The target is an IraD/Gp25-like domain-containing protein from Ephemeroptericola cinctiostellae. Its site combines the face of a helix near the N-terminus with the edge of a strand near the C-terminus.

Target sequence: MDKYTGRALTPLRHLSQSIVVILTTPIGSRVMRRDFGSMLPRLVDRPVNLRFRTDVYYAVAEALKRWEPRVKVKSVALRLISDGKVRIDLWLDVLLSSGRRVPFTLDFELGRAA

Starting antibody Fv: VH: EVQLVESGGGLVQPGGSLRLSCAASGFTLSSSVIHWVRQAPGKGLEWVASIHTSSGSTSYADSVKGRFTISADTSKNTAYLQMNSLRAEDTAVYYCARSNSFRIQGEPVPVGSDYWGQGTLVTVSS VL: DIQMTQSPSSLSASVGDRVTITCRASQSIDYDLAWYQQKPGKAPKLLIYSADKLHSGVPSRFSGSRSGTDFTLTISSLQPEDFATYYCQQLYSGLTFGQGTKVEIK

Predicted structure:
Amino acid sequence: MDKYTGRALTPLRHLSQSIVVILTTPIGSRVMRRDFGSMLPRLVDRPVNLRFRTDVYYAVAEALKRWEPRVKVKSVALRLISDGKVRIDLWLDVLLSSGRRVPFTLDFELGRAA
Amino acid sequence: EVQLVESGGGLVQPGGSLRLSCAASGFTLSSSVIHWVRQAPGKGLEWVASIHTSSGSTSYADSVKGRFTISADTSKNTAYLQMNSLRAEDTAVYYCARSNSFRIQGEPVPVGSDYWGQGTLVTVSS
Amino acid sequence: DIQMTQSPSSLSASVGDRVTITCRASQSIDYDLAWYQQKPGKAPKLLIYSADKLHSGVPSRFSGSRSGTDFTLTISSLQPEDFATYYCQQLYSGLTFGQGTKVEIK
Repeated sequence: MDKYTGRALTPLRHLSQSIVVILTTPIGSRVMRRDFGSMLPRLVDRPVNLRFRTDVYYAVAEALKRWEPRVKVKSVALRLISDGKVRIDLWLDVLLSSGRRVPFTLDFELGRAA
Repeated sequence: EVQLVESGGGLVQPGGSLRLSCAASGFTLSSSVIHWVRQAPGKGLEWVASIHTSSGSTSYADSVKGRFTISADTSKNTAYLQMNSLRAEDTAVYYCARSNSFRIQGEPVPVGSDYWGQGTLVTVSS
Repeated sequence: DIQMTQSPSSLSASVGDRVTITCRASQSIDYDLAWYQQKPGKAPKLLIYSADKLHSGVPSRFSGSRSGTDFTLTISSLQPEDFATYYCQQLYSGLTFGQGTKVEIK
């Protein structure tokens, strides 16, 4: 039995996994690509302050601008969940091969980085 | 830390029933994809059933359809596998597993099982 | 049902060897494939997701690739801890596993 919802989501799954890898990889943590990743893991390890939401937005936007240019960040939110983990909510536009922009949302968990 | 702990395995006669439990800790079941995967002694892995806890949507392998029911109780952070009309070929170690998932448009998308329990043995024998 | 034909069923190799394991899907599954490692008496561990993405904490000597319906797991330089059984799993529809490949010390 096919999962129709899963098949319709297959192109976005691959793109979304790329985005999650970029955003959950601390810059400098990969031996072969030390500039790969984002500042996001380091930001979520720090105490929240008045500029925190702006810093989160720019960390996400800068990383995706560099490493996943098929998407444009519209909005970012961060929610604290139980056991010290955070959930990142993204509102994105994806640029299709046709040139059209399609909105989509993506959320994922991020644990504290080492 | 994320943990899954299976329980409820044991020896049962053909035609009998068992209910397996999968207690989760370190994450909330309410927006998860949980699988049961079994492995007969000396054999490979076989997917049995899945539940998307957000929608309640379930799916089953053909070999267990009509006999097994997967469910979840999010208030107890526990998934279940009700196994009825058991047969000798159902003898296996049963694992529960959580898919590594994110959500697209709010729907969880399984991409591979990143956490597994240690399994519980079910033996179906006369 | 989507059938996953995994080959070889077993192989013998020495530490330092390059090892290649293949899974072929009976129909297109896009990139919806995972690779697992399992040692005797243990639960499987995820190595590769989405055909070619390395799971967190997995050594970089592991890699995955896709060519059409053929999927390959490669271990670039086999280590003593890599002697295990490897499984592919499709996640397109019905979540079926390949039959496994046992990697043994030569």

Numbering runs sequentially along each chain, without an antibody scheme. Every structure and effect on binding here is a model's prediction, presumably sensible but never measured.

At the start, heavy-chain Arg103 and Gln105 in CDR-H3 paired backbone to backbone with the target strand, while heavy-chain Phe102 and Ile104 lay against the helix. Light-chain Asp32 formed a salt bridge with target Arg13. Each round mutated the best design so far, called the reference.

## Round 1

Heavy-chain Ser30Phe with Asn100Arg was predicted to weaken binding greatly. Neither original residue had a stable contact, and the model could not place the mutant reliably, so the contacts offer no explanation.

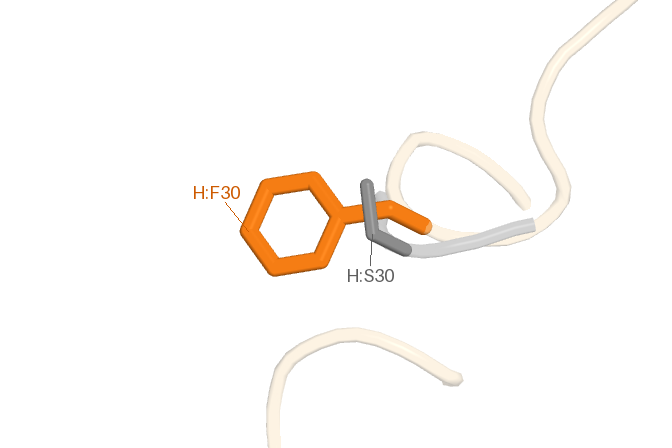
Heavy-chain Ser30Phe is overlaid on the reference pose, old side chain gray and new one orange, with no target residue (blue in other close-ups) near enough to draw. Only one of the repeated predictions is pictured each time, with dashes for its possible hydrogen bonds; the text follows the consensus of the predictions, so the two can differ.

## Round 2

With heavy-chain Gln105Glu, predicted affinity was far lower. The glutamine had rested on target Phe104 and hydrogen-bonded to Thr105; the mutant had no dependable pose. Glutamate is similar in shape but charged and lacks the amide's hydrogen-bond donor, which may matter at this strand edge.

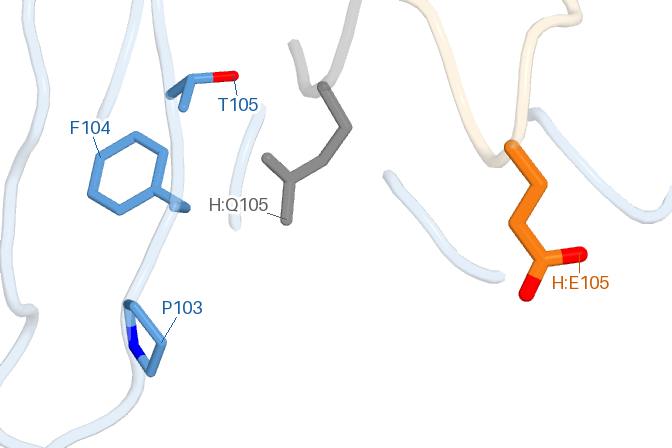
Heavy-chain Gln105Glu is overlaid on the reference pose beside target Pro103, Phe104 and Thr105.

## Round 3

Heavy-chain Gln105Glu and Val111Met plus light-chain Lys53Tyr underperformed in silico. The valine had only grazed target Arg13 and Gln17, and the lysine target His14. The drop was smaller than with Gln105Glu alone, so the other mutations may have compensated partly, but the pose was too uncertain to show how.

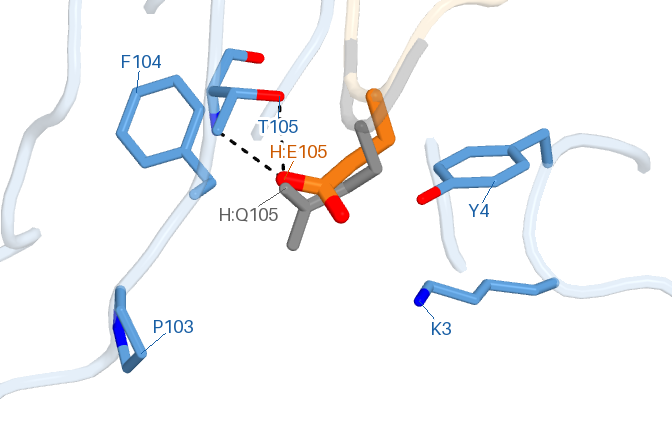
Heavy-chain Gln105Glu appears with target Lys3, Tyr4, Phe104 and Thr105.

## Round 4

Heavy-chain Ile104Phe made the design much less likely to bind, by the model. Isoleucine had nestled against target Leu12, Arg13 and Ser16, and no convincing placement emerged for the mutant. Perhaps the larger, rigid ring did not fit the way this reference sat on the helix.

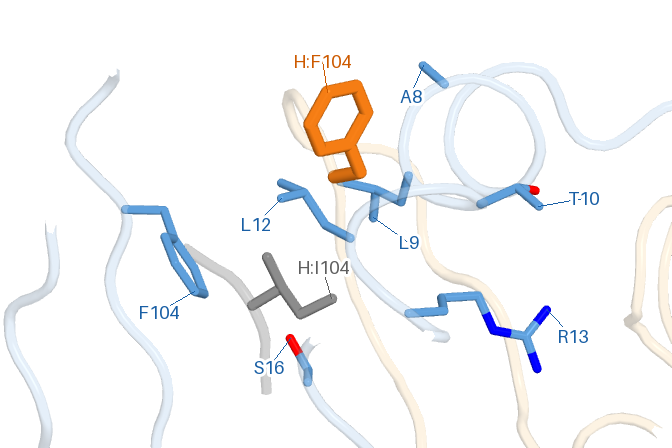
Heavy-chain Ile104Phe is overlaid on the reference pose near target Leu12, Arg13, Ser16 and Phe104.

## Round 5

Combining heavy-chain Thr28Asn, Asn100Arg and Gln105Glu lowered predicted affinity sharply. The threonine had only brushed target Ser82, and the new contacts could not be trusted. Gln105Glu alone had been enough for a large loss, so this said little about its companions.

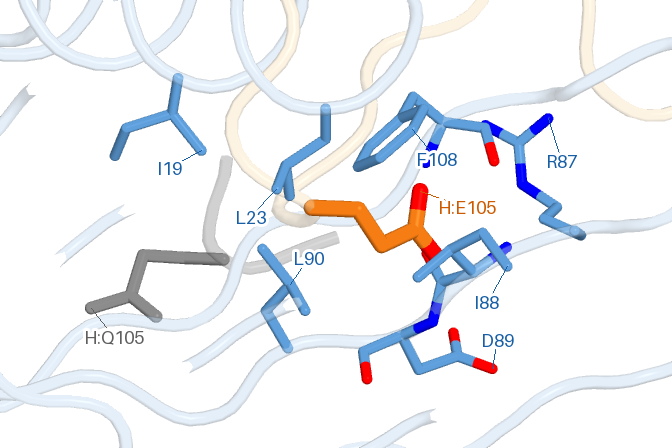
Heavy-chain Gln105Glu is overlaid on the reference pose, with target Ile19, Leu23, Arg87 and Phe108 among the residues drawn.

## Round 6

Light-chain Tyr49Gln with Leu91Ile outperformed the reference in silico, and both were carried forward. The framework tyrosine had lightly touched target Val21, and the CDR-L3 leucine target Arg13, but neither replacement held a contact. Elsewhere, the backbone of heavy-chain Ser101 gained a hydrogen bond to target Arg87. The benefit may have come indirectly through the seating of CDR-H3, and cannot be assigned to either mutation.

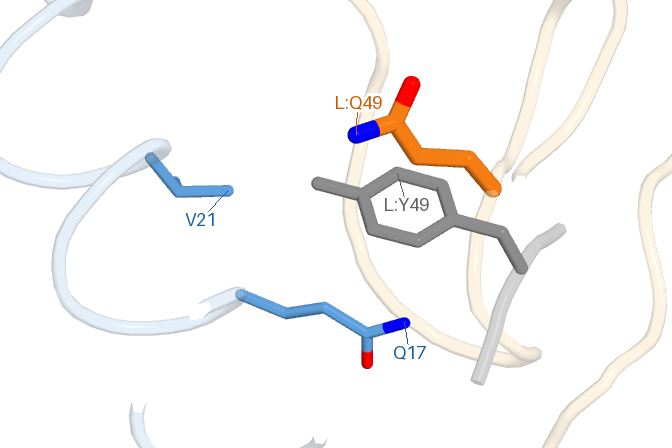
Light-chain Tyr49Gln appears with target Gln17 and Val21.

## Round 7

With heavy-chain Ile104Phe and Gln105Glu, the modelled interface deteriorated badly. The original pair had linked the target helix to the strand at Thr105, and the mutant found no reliable pose. Each mutation had already hurt separately, so either could have contributed.

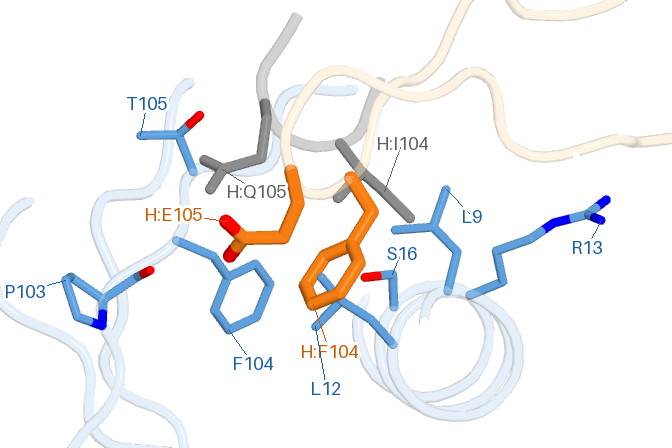
Heavy-chain Ile104Phe and Gln105Glu are overlaid on the reference pose near target Leu12, Arg13, Phe104 and Thr105.

## Round 8

Heavy-chain Gln105Glu, alone on the updated reference, was predicted to weaken binding severely. Glutamine still hydrogen-bonded to both backbone and side chain of target Thr105, whereas the mutant's placement was again unclear. The light-chain mutations had apparently not eased the need for the amide.

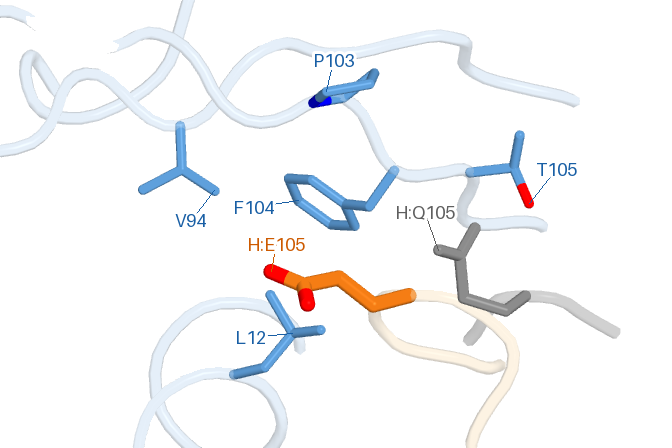
Heavy-chain Gln105Glu is overlaid on the reference pose near target Val94, Pro103, Phe104 and Thr105.

## Round 9

Heavy-chain Thr28Asn, Ser30Phe and Val111Met raised predicted affinity, and this became the reference. The CDR-H1 positions had lacked lasting contacts; now Asn28 met target Gly111, and Phe30 lay against target Ile81, Lys85 and Glu109. Where valine had skimmed target Gln17, the longer methionine pressed on Gln17 and Val20.

The pose also shifted. Heavy-chain Ile104 reached target Phe104 and Leu106, and heavy-chain Phe102 traded target Ser16 for Thr24. The hydrogen bond gained in round 6 disappeared, as did a salt bridge from heavy-chain Arg98 to target Glu109. Broader packing plausibly outweighed those losses, though no single mutation can take the credit.

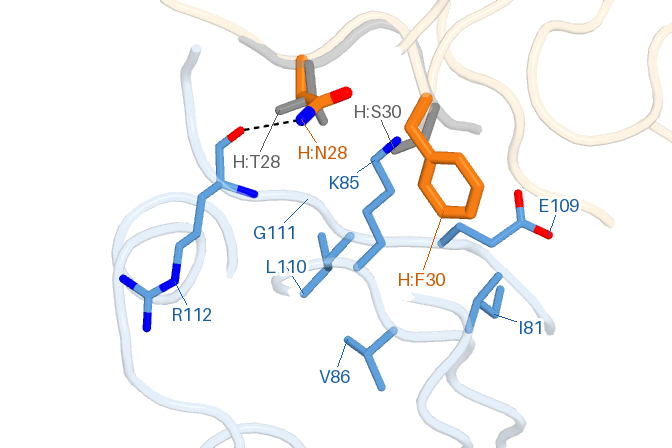
Heavy-chain Ser30Phe and Thr28Asn appear near target Ile81, Lys85, Glu109 and Gly111, with the old binder overlaid on the new pose.

## Round 10

Heavy-chain Asn100Arg underperformed by a wide margin in silico. Asparagine had been just within reach of target Val20 and Thr24, and arginine settled against Thr24. However, heavy-chain Val109 lost target Ser16, and heavy-chain Pro110 lost its backbone hydrogen bond to target Gln17. The long, charged side chain may have unsettled the loop, consistent with rounds 1 and 5.

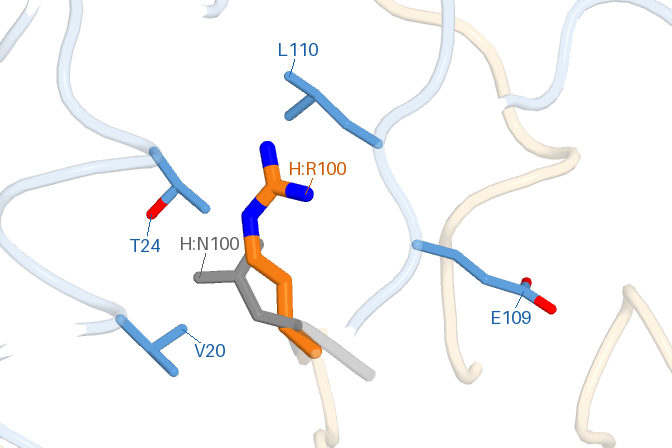
Heavy-chain Asn100Arg appears with target Val20, Thr24, Glu109 and Leu110.

## Round 11

After heavy-chain Phe30Tyr, Arg103Tyr and Val109Ala, the model rated binding far less likely. It gave no trustworthy pose, leaving several suspects. Tyrosine could not replace the arginine's salt bridge to target Asp107, alanine shortened a side chain touching target Ser16, Gln17 and Val20, and the ring against target Ile81 acquired a polar hydroxyl.

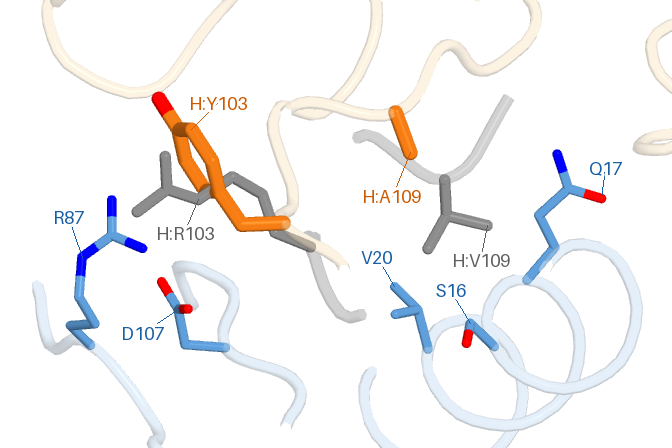
Heavy-chain Arg103Tyr and Val109Ala appear with target Ser16, Gln17, Val20, Arg87 and Asp107.

## Round 12

Heavy-chain Ile104Phe was predicted to strengthen binding and joined the reference. The ring kept isoleucine's contacts with target Ser16, Phe104 and Leu106 and added Leu9, Leu12 and Arg13, spanning a largely hydrophobic patch between helix and strand. The same mutation had been very costly in round 4. The shifted pose from round 9 probably gave it room, a reminder that a mutation's value depends on its background.

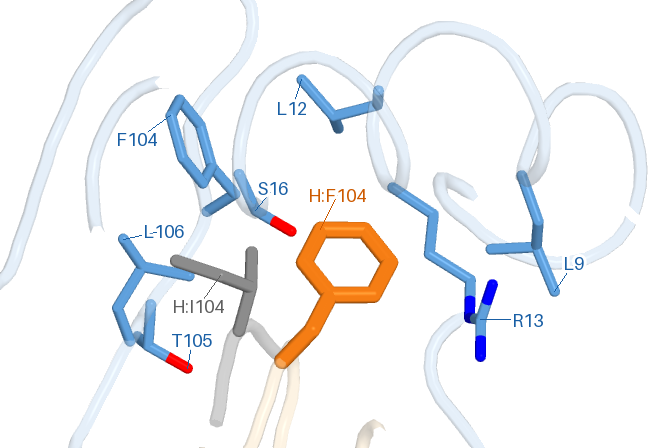
Heavy-chain Ile104Phe appears with target Leu9, Leu12, Arg13, Ser16, Phe104 and Leu106.

## Round 13

With heavy-chain Gly26Val and Phe102Thr, the modelled interface deteriorated greatly. Glycine had only fringed the target's C-terminus, and valine made no consistent contact. The phenylalanine had covered target Ser16, Gln17, Val20, Leu106 and Phe108, but threonine kept only Phe108, and heavy-chain Phe104 lost target Leu106. Removing the ring was probably the main cost, despite new polar bonds from heavy-chain Arg98 and Asn100 to target Glu109.

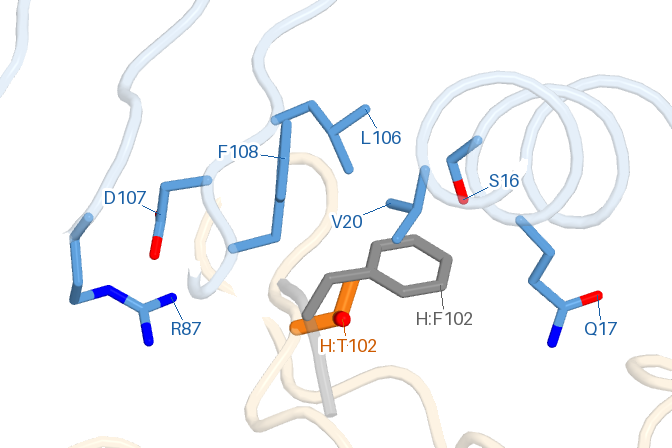
Heavy-chain Phe102Thr appears with target Ser16, Gln17, Val20, Leu106 and Phe108.

## Round 14

Light-chain Asp30Gly with Tyr31Phe left predicted affinity much lower. The aspartate had formed a salt bridge with target Arg13, while the tyrosine leaned on target Thr10 and His14. The mutant's pose was unresolved, so lost charge, a floppier loop and the missing hydroxyl all remain possible causes.

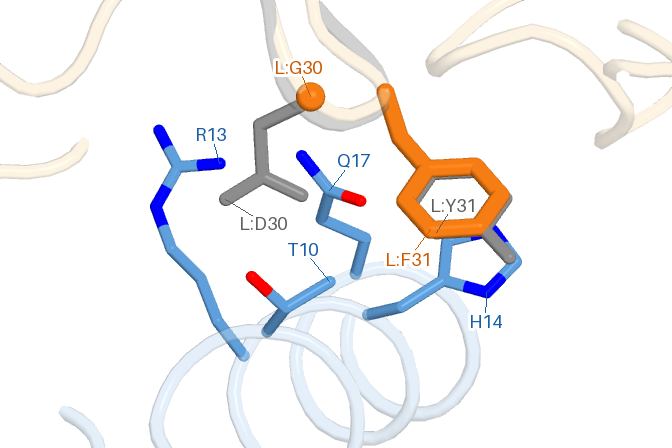
Light-chain Tyr31Phe and Asp30Gly are overlaid on the reference pose near target Thr10, Arg13, His14 and Gln17.

## Round 15

Heavy-chain Phe102Ala with light-chain Tyr31Phe underperformed the reference in silico. Alanine made only glancing contacts where the ring had bridged helix and strand, and the light-chain phenylalanine kept target His14 but lost Thr10. As in round 13, heavy-chain Phe104 left target Leu106 while new polar bonds formed to target Glu109, suggesting that these were a poor substitute for aromatic packing.

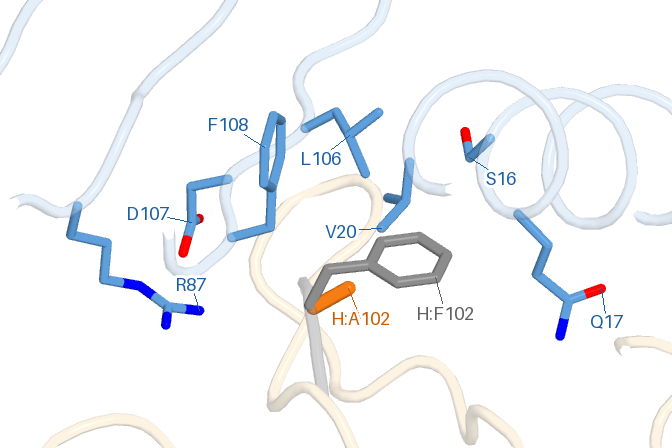
Heavy-chain Phe102Ala appears with target Val20, Arg87, Leu106, Asp107 and Phe108.

## The final design and what the predictions favor

The round 12 design was best overall, with a confidently modelled interface and far higher predicted affinity than the start. It carried heavy-chain Thr28Asn, Ser30Phe, Ile104Phe and Val111Met, plus light-chain Tyr49Gln and Leu91Ile.

Final sequence: VH: EVQLVESGGGLVQPGGSLRLSCAASGFNLFSSVIHWVRQAPGKGLEWVASIHTSSGSTSYADSVKGRFTISADTSKNTAYLQMNSLRAEDTAVYYCARSNSFRFQGEPVPMGSDYWGQGTLVTVSS VL: DIQMTQSPSSLSASVGDRVTITCRASQSIDYDLAWYQQKPGKAPKLLIQSADKLHSGVPSRFSGSRSGTDFTLTISSLQPEDFATYYCQQIYSGLTFGQGTKVEIK

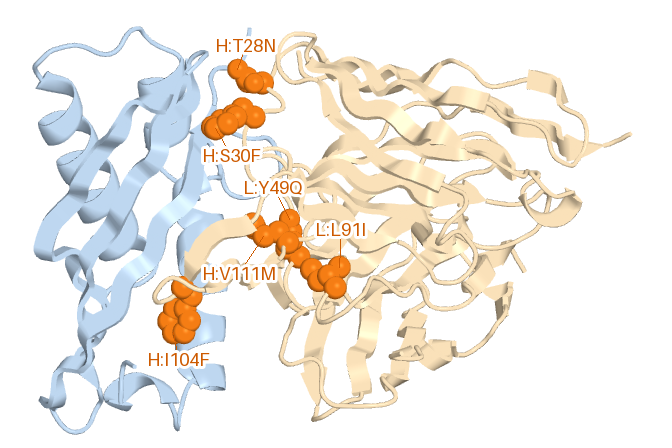
The whole final complex shows the target in pale blue, the binder in pale orange and the mutated side chains as orange spheres.

The predictions favor a CDR-H3 that pairs with the target strand and packs between it and the helix. On the heavy chain, that means phenylalanine at 102 and, once the pose allows, at 104, with arginine at 103 for target Asp107 and a neutral amide at 105 for target Thr105. Heavy-chain Asn28, Phe30 and Met111 were favored as a group, the latter pair covering target Ile81 and Val20. On the light chain, acidic residues at 30 and 32 appear to suit target Arg13, with Tyr31 against the helix.

The clearest things to avoid, by the model, are heavy-chain glutamate at 105 and arginine at 100, each harmful alone. Shrinking heavy-chain Phe102 or Val109, or removing the charge of heavy-chain Arg103 or light-chain Asp30, also looks unfavorable, though these were only tested alongside other mutations.